Biochemist: The target is DNA-binding protein HU from Teredinibacter turnerae: MRKTDLVKQLCTLGELNRVQADDVVEAIVEQVTNALARGERVQLPGLGSFSVRHRNAHTGINPQTGEALRIAAKNQIFFKAGKRLRDPFQHKE

The starting design is an 87-residue minibinder: MSRKERLADIVAAFLERVFDELMRLNPDPLEGVEAALKAHRDFHASAMLWLRMKGYSREIIEAFDEGFTRIARKLEREKEEIRRERQ

Predicted starting complex, target first:
């Protein structure tokens, strides 16, 4: 995503026929989701960024029984807004 | 079909695919959908401000807002469905 303005791309797609637009949308989705699956941040200039925090599967302890407990691998998506956009009172240019 | 409707459909399709895929990365469905809702909400707010700041037309801003709103409603329904199943 580093060379592409996502919002501008989506706007351009609205001018295409539906079949063409659907094909391009799927390609963009794959680029975003594949980058996040690799642990890469997807930067959207001016807007913010998506990232995924990954934790591998591991063995923990059930605190009530003391027995070993297998904890599954975990991924969680985050979006962090761009600094200029997080303070609504500073949106003057 | 109008340009606004086409753009709203495209925005919604993009959001649906991204957030459906990303939500499923978490093996706990409730945690997954809650994280997706928060990320989607933050992205929605950021996109609306950015579009206005860049001077996009009202038609484009409304199309994006419609797309985001559809997917927010979908994610909320999925969250409530998961909660009912867990009681």
């Amino acid at each position: 995503m580093r060379k592409t303005d996502l919002v501008k791309q989506l706007c351009t797609l609205g001018e295409l026929n539906r079949v063409q637009a659907d094909d391009v949308v799927e390609a963009i989705v794959e680029q975003v989701t594949n980058a996040l699956a690799r642990g890469e941040r997807v930067q959207l200039p001016g807007l913010g960024s998506f990232s995924v925090r990954h934790r591998n599967a591991h063995t923990g302890i059930n605190p009530q029984t003391g027995e070993a407990l297998r904890i599954a691998a975990k991924n969680q998506i985050f979006f962090k807004a761009g600094k200029r956009l997080r303070d609504p009172f500073q949106h003057k240019e | 079909m109008s340009r606004k409707e086409r753009l709203a459909d495209i925005v919604a399709a993009f959001l649906e695919r991204v957030f459906d895929e990303l939500m499923r990365l978490n093996p706990d469905p409730l945690e997954g959908v809650e994280a997706a809702l928060k990320a989607h909400r933050d992205f929605h707010a950021s996109a609306m401000l950015w579009l206005r700041m860049k001077g996009y037309s009202r038609e484009i801003i409304e199309a994006f807002d419609e797309g985001f709103t559809r997917i927010a409603r979908k994610l909320e329904r999925e969250k409530e469905e998961i909660r009912r199943e867990r009681q």

What does the site look like?

Structural biologist: The binder's three helices meet a largely hydrophobic surface with polar residues around it. The target's helices contribute Val7, Leu10, Glu26 and Val29, and its strands contribute Phe50, Lys74, Ile77 and Phe79. All the structures and binding changes here come from a computational model, and none is measured.

Biochemist: The first round is Leu22Tyr, in the binder's first helix. What happens?

Structural biologist: It is predicted to be deleterious. Leu22 rests against target Ile77, and a larger ring with a hydroxyl may fit poorly there, though the tyrosine cannot be placed reliably.

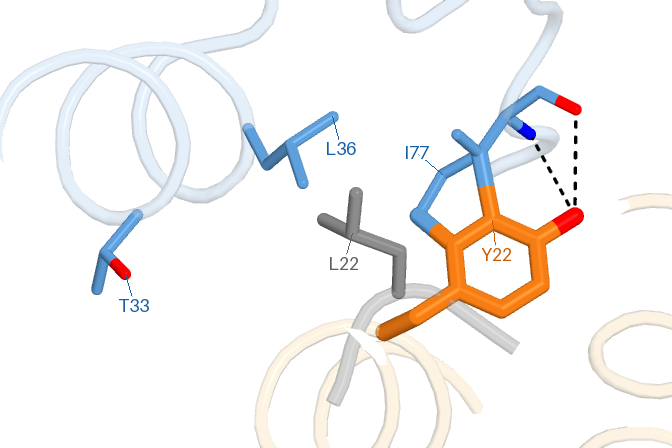
Leu22Tyr with target Thr33, Leu36 and Ile77, showing the old side chain in gray, the new one in orange and target residues in blue. Each close-up shows one of several predicted models, with close polar atoms joined by dashes; the discussion ignores those that don't recur across predictions.

Biochemist: What about Leu25Lys, further along that helix?

Structural biologist: Predicted affinity is lower than for the start. Leu25 makes a hydrophobic contact with target Val52. The lysine's position is uncertain, but its charge probably suits that surface less well.

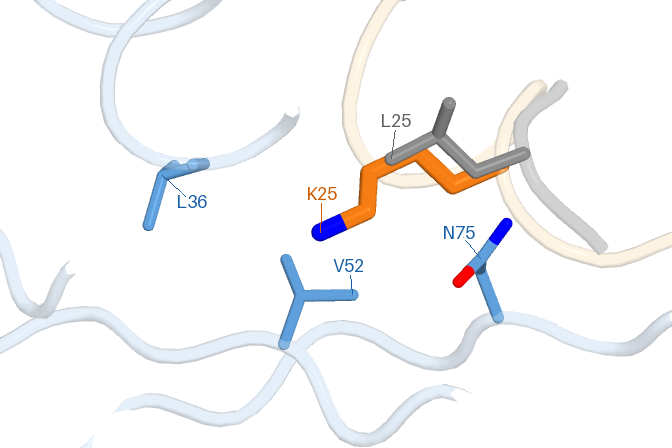
Leu25Lys laid onto the earlier design's pose, with target Leu36, Val52 and Asn75.

Biochemist: And Ser46Met, in the second helix?

Structural biologist: It underperforms the start in silico. Ser46 hydrogen-bonds to the backbone of target Leu47 and touches Phe79. Methionine has no dependable modelled position, but it lacks the hydroxyl for that bond and needs more room.

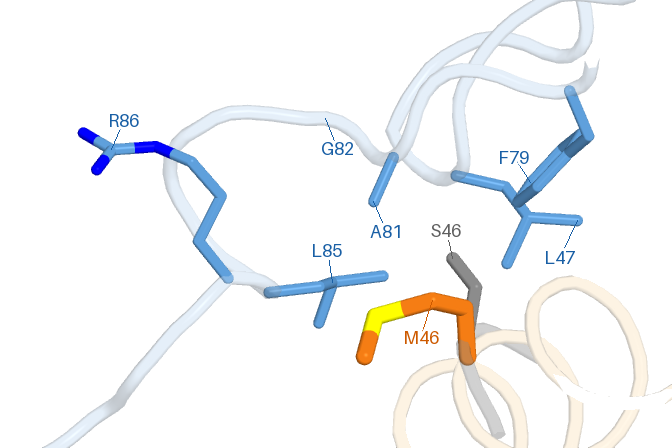
Ser46Met with target Leu47, Phe79, Ala81 and Leu85.

Biochemist: How do Arg6Lys and Ile10Asp in the first helix fare together with Phe43Val in the second?

Structural biologist: The combination is predicted to be harmful, so the start is kept. On the target, Arg6 bonds to the Gly14 backbone, Ile10 meets Leu13 and Ala21, and Phe43 nestles among Leu44, Phe50 and Phe79. The replacements cannot be located with confidence. Adding charge to one hydrophobic contact and shrinking another could both hurt, but neither is tested alone.

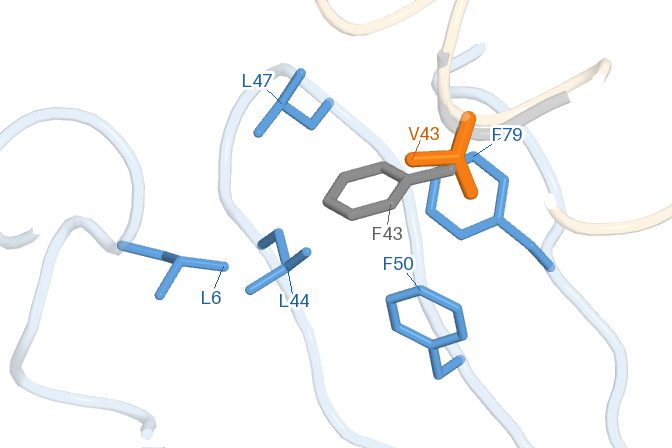
Phe43Val laid onto the earlier design's pose, with target Leu44, Phe50 and Phe79.

Biochemist: What does Ala35Ser do in the second helix?

Structural biologist: It is predicted to be beneficial and gives the best design so far. Alanine touches target Gln76, whereas serine lies against Ile77 and hydrogen-bonds to its backbone. Binder Asn26 also gains a bond to the backbone of target Asn75, and binder Leu25 reaches target Ala37. A small hydroxyl seems well suited to this strand's available backbone groups.

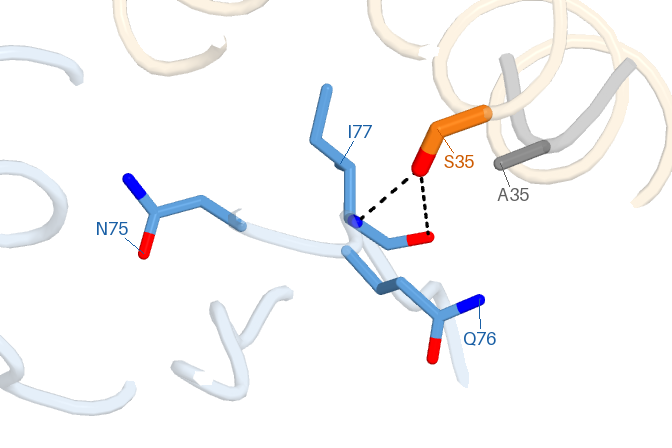
Ala35Ser with target Asn75, Gln76 and Ile77.

Biochemist: With Ser35 carried forward, what about Asp9Leu in the first helix?

Structural biologist: Predicted affinity is lower. Asp9 only grazes target Arg18, and leucine finds no lasting partner. Binder Leu25 and Asn26 also lose packing against target Val52 and Asn75, respectively. The substitution may give up a weak electrostatic attraction without burying the new side chain.

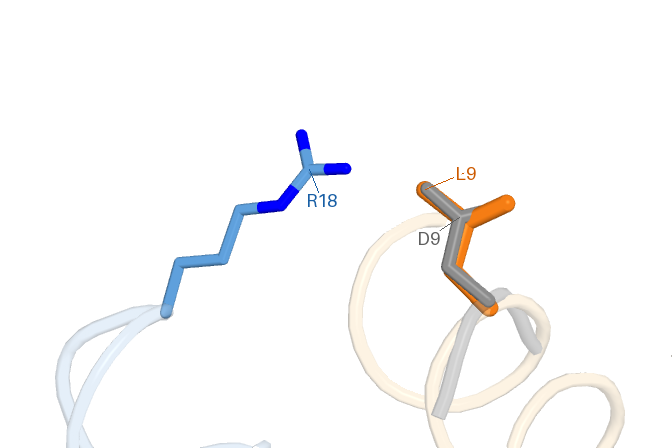
Asp9Leu with target Arg18.

Biochemist: How does Leu22Tyr fare in the Ser35 background?

Structural biologist: It is predicted to be strongly deleterious. Leu22 here touches target Leu36 as well as Ile77, and tyrosine again has no reliable placement. Both rounds suggest a snug hydrophobic site that prefers the smaller aliphatic side chain.

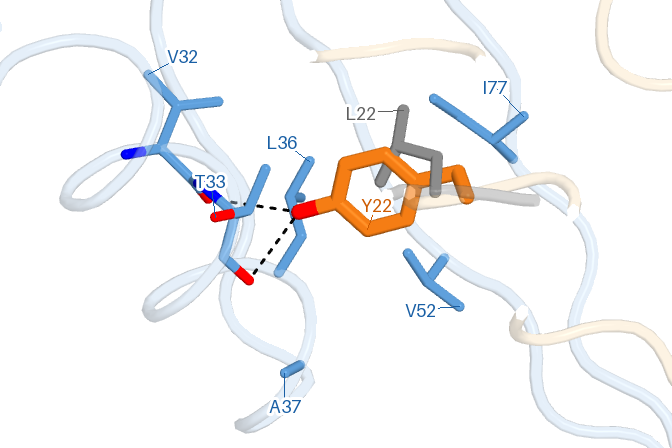
Leu22Tyr with target Val32, Leu36, Val52 and Ile77.

Biochemist: The next round combines Phe14Met and Leu25His in the first helix with Ala39Ser in the second. What follows?

Structural biologist: Predicted affinity is much lower. Phe14 sits among target Leu6, Leu10, Ile28 and Val29. Leu25 touches target Ala37 and Val52 and makes a backbone hydrogen bond with Asn75, while Ala39 meets target Ile77 and Phe78. The variant's geometry is uncertain. Losing a ring and adding polarity may weaken these nonpolar contacts, but the effects cannot be separated.

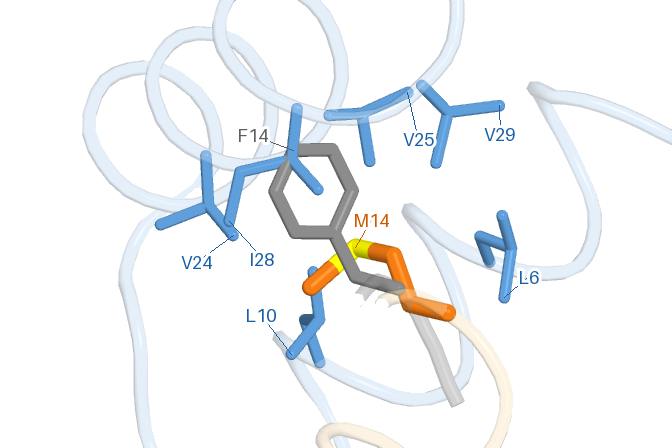
Phe14Met with target Leu6, Leu10, Ile28 and Val29.

Biochemist: What about Val18Leu in the first helix, Asn26Val in the following loop and Phe64Trp in the third helix?

Structural biologist: Together they far outperform the best design so far in silico, and all are carried forward. Val18 touches target Val29, whereas leucine reaches Val32 and Phe50. Val26 gives up asparagine's hydrogen bond but keeps contact with target Asn75 and adds Ile77. Trp64 covers target Val7, Leu10 and Cys11, as phenylalanine does, with a broader ring. Fuller hydrophobic packing is a plausible cause, though no single substitution can take the credit.

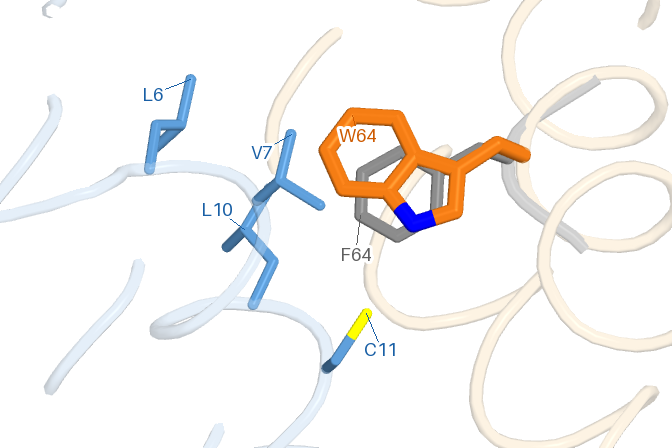
Phe64Trp with target Leu6, Val7, Leu10 and Cys11.

Biochemist: And Phe43Trp, in the second helix?

Structural biologist: It is predicted to be very harmful. Phe43 fits among target Leu44, Leu47, Phe50 and Phe79, and tryptophan trades Leu47 for Leu6. Binder Leu18 also loses target Phe50, and binder Ala39 loses target Ile77. The bigger ring may wedge neighbouring contacts apart.

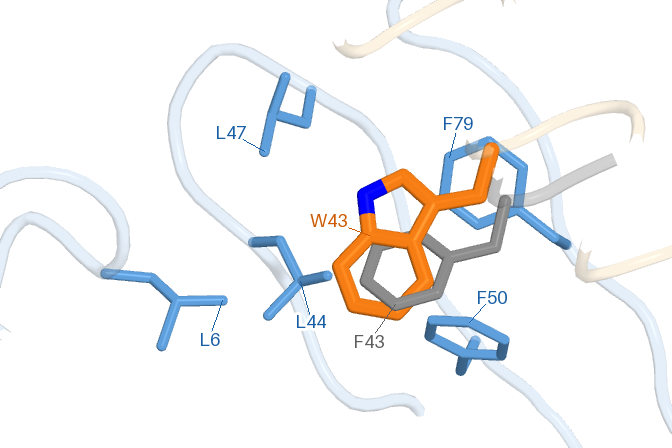
Phe43Trp with target Leu6, Leu44, Leu47, Phe50 and Phe79.

Biochemist: What happens next door, with Asp42Thr?

Structural biologist: That is predicted to be neutral, so Asp42 stays. Aspartate just brushes target Phe79, while threonine settles against it, and binder Ala39 picks up target Phe78. The added contact apparently contributes little.

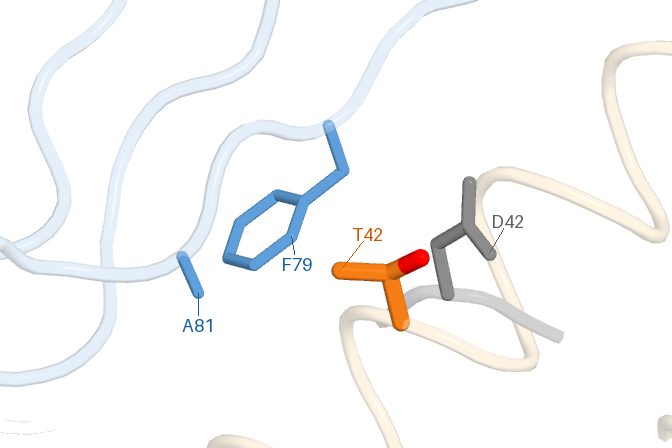
Asp42Thr with target Phe79 and Ala81.

Biochemist: How about Phe14Leu, in the first helix?

Structural biologist: It is predicted to be harmless, but brings no gain and is not kept. Leucine retains target Val25 and Ile28 while losing Leu6, Leu10 and Val29. Nearby, binder Leu7 shifts from target Cys11 to Leu13 and Gly14, and binder Arg6 loses its hydrogen bond. The contacts do not readily explain why these losses are tolerated.

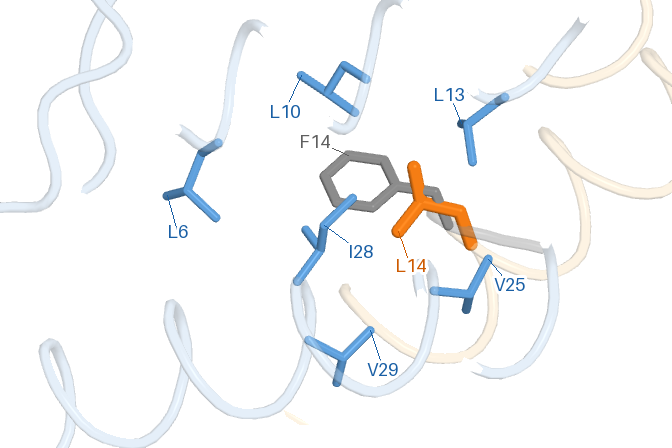
Phe14Leu with target Leu6, Leu10, Val25, Ile28 and Val29.

Biochemist: And Arg6Ile, near the beginning of that helix?

Structural biologist: The variant underperforms in silico. Arginine hydrogen-bonds to the backbone of target Gly14, whereas isoleucine merely touches that residue. A backbone carbonyl is probably better served by a side chain that can donate a hydrogen bond.

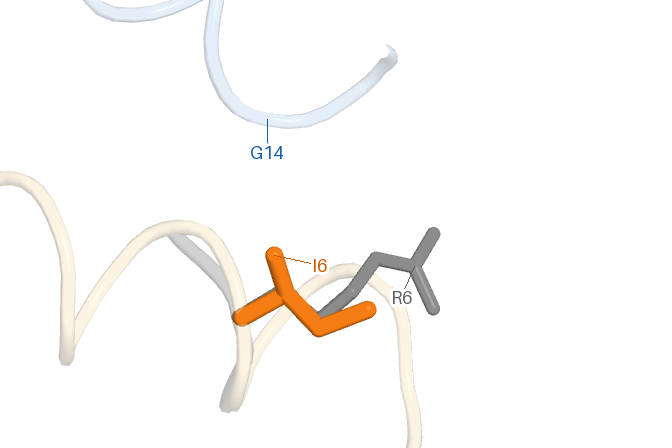
Arg6Ile with target Gly14.

Biochemist: What does Tyr56Gln do, in the loop before the third helix?

Structural biologist: It lowers predicted affinity. The tyrosine leans on target Val7, and glutamine holds no consistent contact. Binder Trp50 gains a hydrogen bond to the backbone of target Gly46, but that seems insufficient to replace the ring's hydrophobic cover.

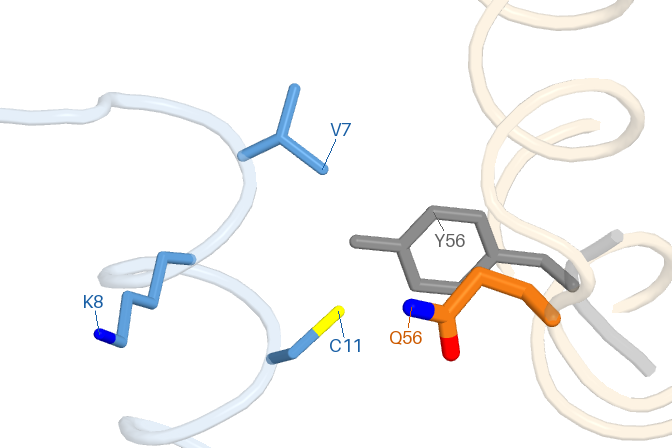
Tyr56Gln with target Val7, Lys8 and Cys11.

Biochemist: What about Ala36Tyr, in the second helix?

Structural biologist: It is predicted to be deleterious. Alanine scarcely reaches target Ile77, while tyrosine engages both Ile77 and Phe50. Despite some gains elsewhere, binder Leu7, Phe14 and Phe19 lose target Cys11, Val29 and Phe50, respectively. The added bulk may unsettle the binder's first helix.

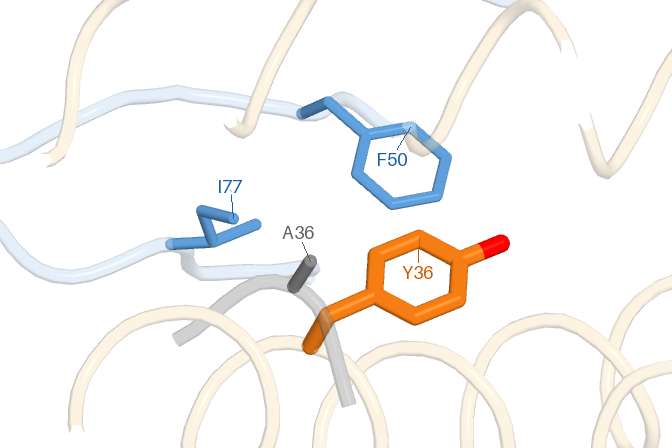
Ala36Tyr with target Phe50 and Ile77.

Biochemist: How does Glu21Arg fare, in the first helix?

Structural biologist: It is predicted to be helpful, and this becomes the best design so far. Arginine keeps glutamate's contacts with target Val29 and Thr33, adding a salt bridge to Glu26 and a hydrogen bond to Thr33. Binder Arg6 also gains a bond to the backbone of target Leu16. Reversing the charge probably complements this acidic part of the target helix while preserving the packing.

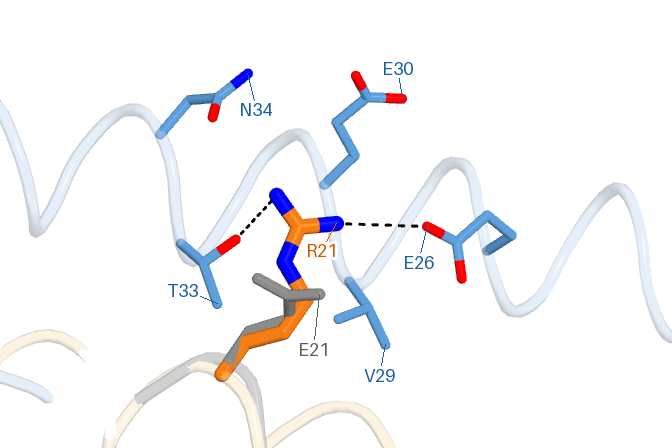
Glu21Arg with target Glu26, Val29, Glu30 and Thr33.

Biochemist: And Glu31Leu, early in the second helix?

Structural biologist: Predicted affinity is about the same, so Glu31 remains. Glutamate forms a salt bridge with target Lys74 and a hydrogen bond with Gln76, and leucine lies against those same residues. Nonpolar contact may roughly offset the lost polar bonds.

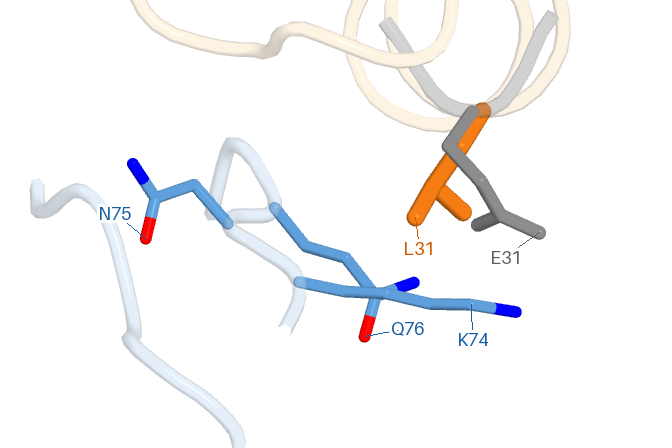
Glu31Leu with target Lys74, Asn75 and Gln76.

Biochemist: What about Met53Glu, at that helix's other end?

Structural biologist: It is predicted to be harmful. Methionine lies along target Arg84 and Leu85, whereas glutamate only skims Leu85 and forms no salt bridge with Arg84. One does appear between binder Arg3 and target Glu15, but the lost hydrophobic contact seems to matter more.

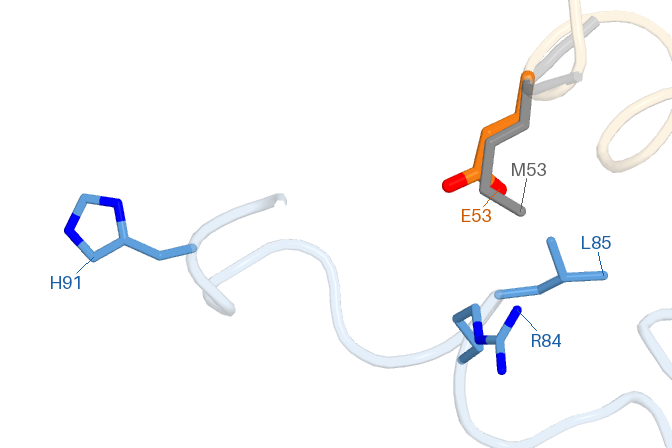
Met53Glu with target Arg84, Leu85 and His91.

Biochemist: Which design comes out best overall?

Structural biologist: The one carrying Val18Leu, Glu21Arg, Asn26Val, Ala35Ser and Phe64Trp. Its predicted affinity is much higher than the start's, and its interface is modelled with confidence. Its sequence is: MSRKERLADIVAAFLERLFDRLMRLVPDPLEGVESALKAHRDFHASAMLWLRMKGYSREIIEAWDEGFTRIARKLEREKEEIRRERQ

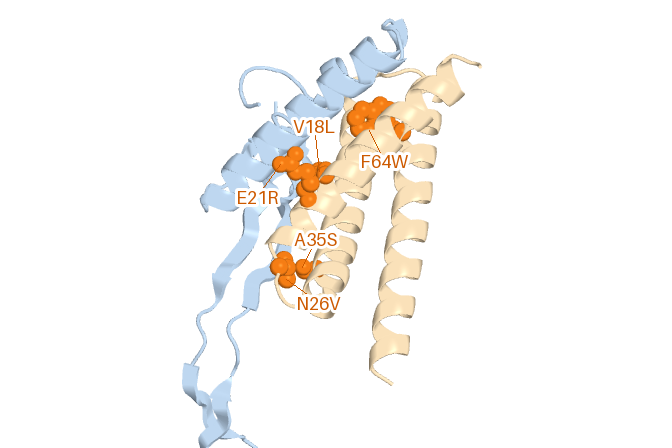
The whole final complex, with the target in pale blue, the binder in pale orange and side chains that differ from the start as orange spheres.

Biochemist: So what does this target want from a binder?

Structural biologist: The predictions favor closely fitted hydrophobic side chains. Binder Phe43 and Leu22 suit the target's strand surface around Phe50 and Ile77, with Leu25 alongside. Binder Trp50, Met53 and Tyr56 cover the region of target Val7 and Leu85. Binder Leu18, Val26 and Trp64 are favored as a group, and position 14 accepts phenylalanine or leucine.

They also favor polar side chains with specific partners: serines at binder positions 35 and 46 and arginine at 6 for the target's backbone, and arginine at 21 for target Glu26. Binder positions 31 and 42 tolerate the alternatives tried. The predictions argue against extra bulk at binder positions 22, 36, 43 and 46, charge at 25 and 53, glutamine in place of the ring at 56, and leucine at 9, where it finds nothing on the target to cover.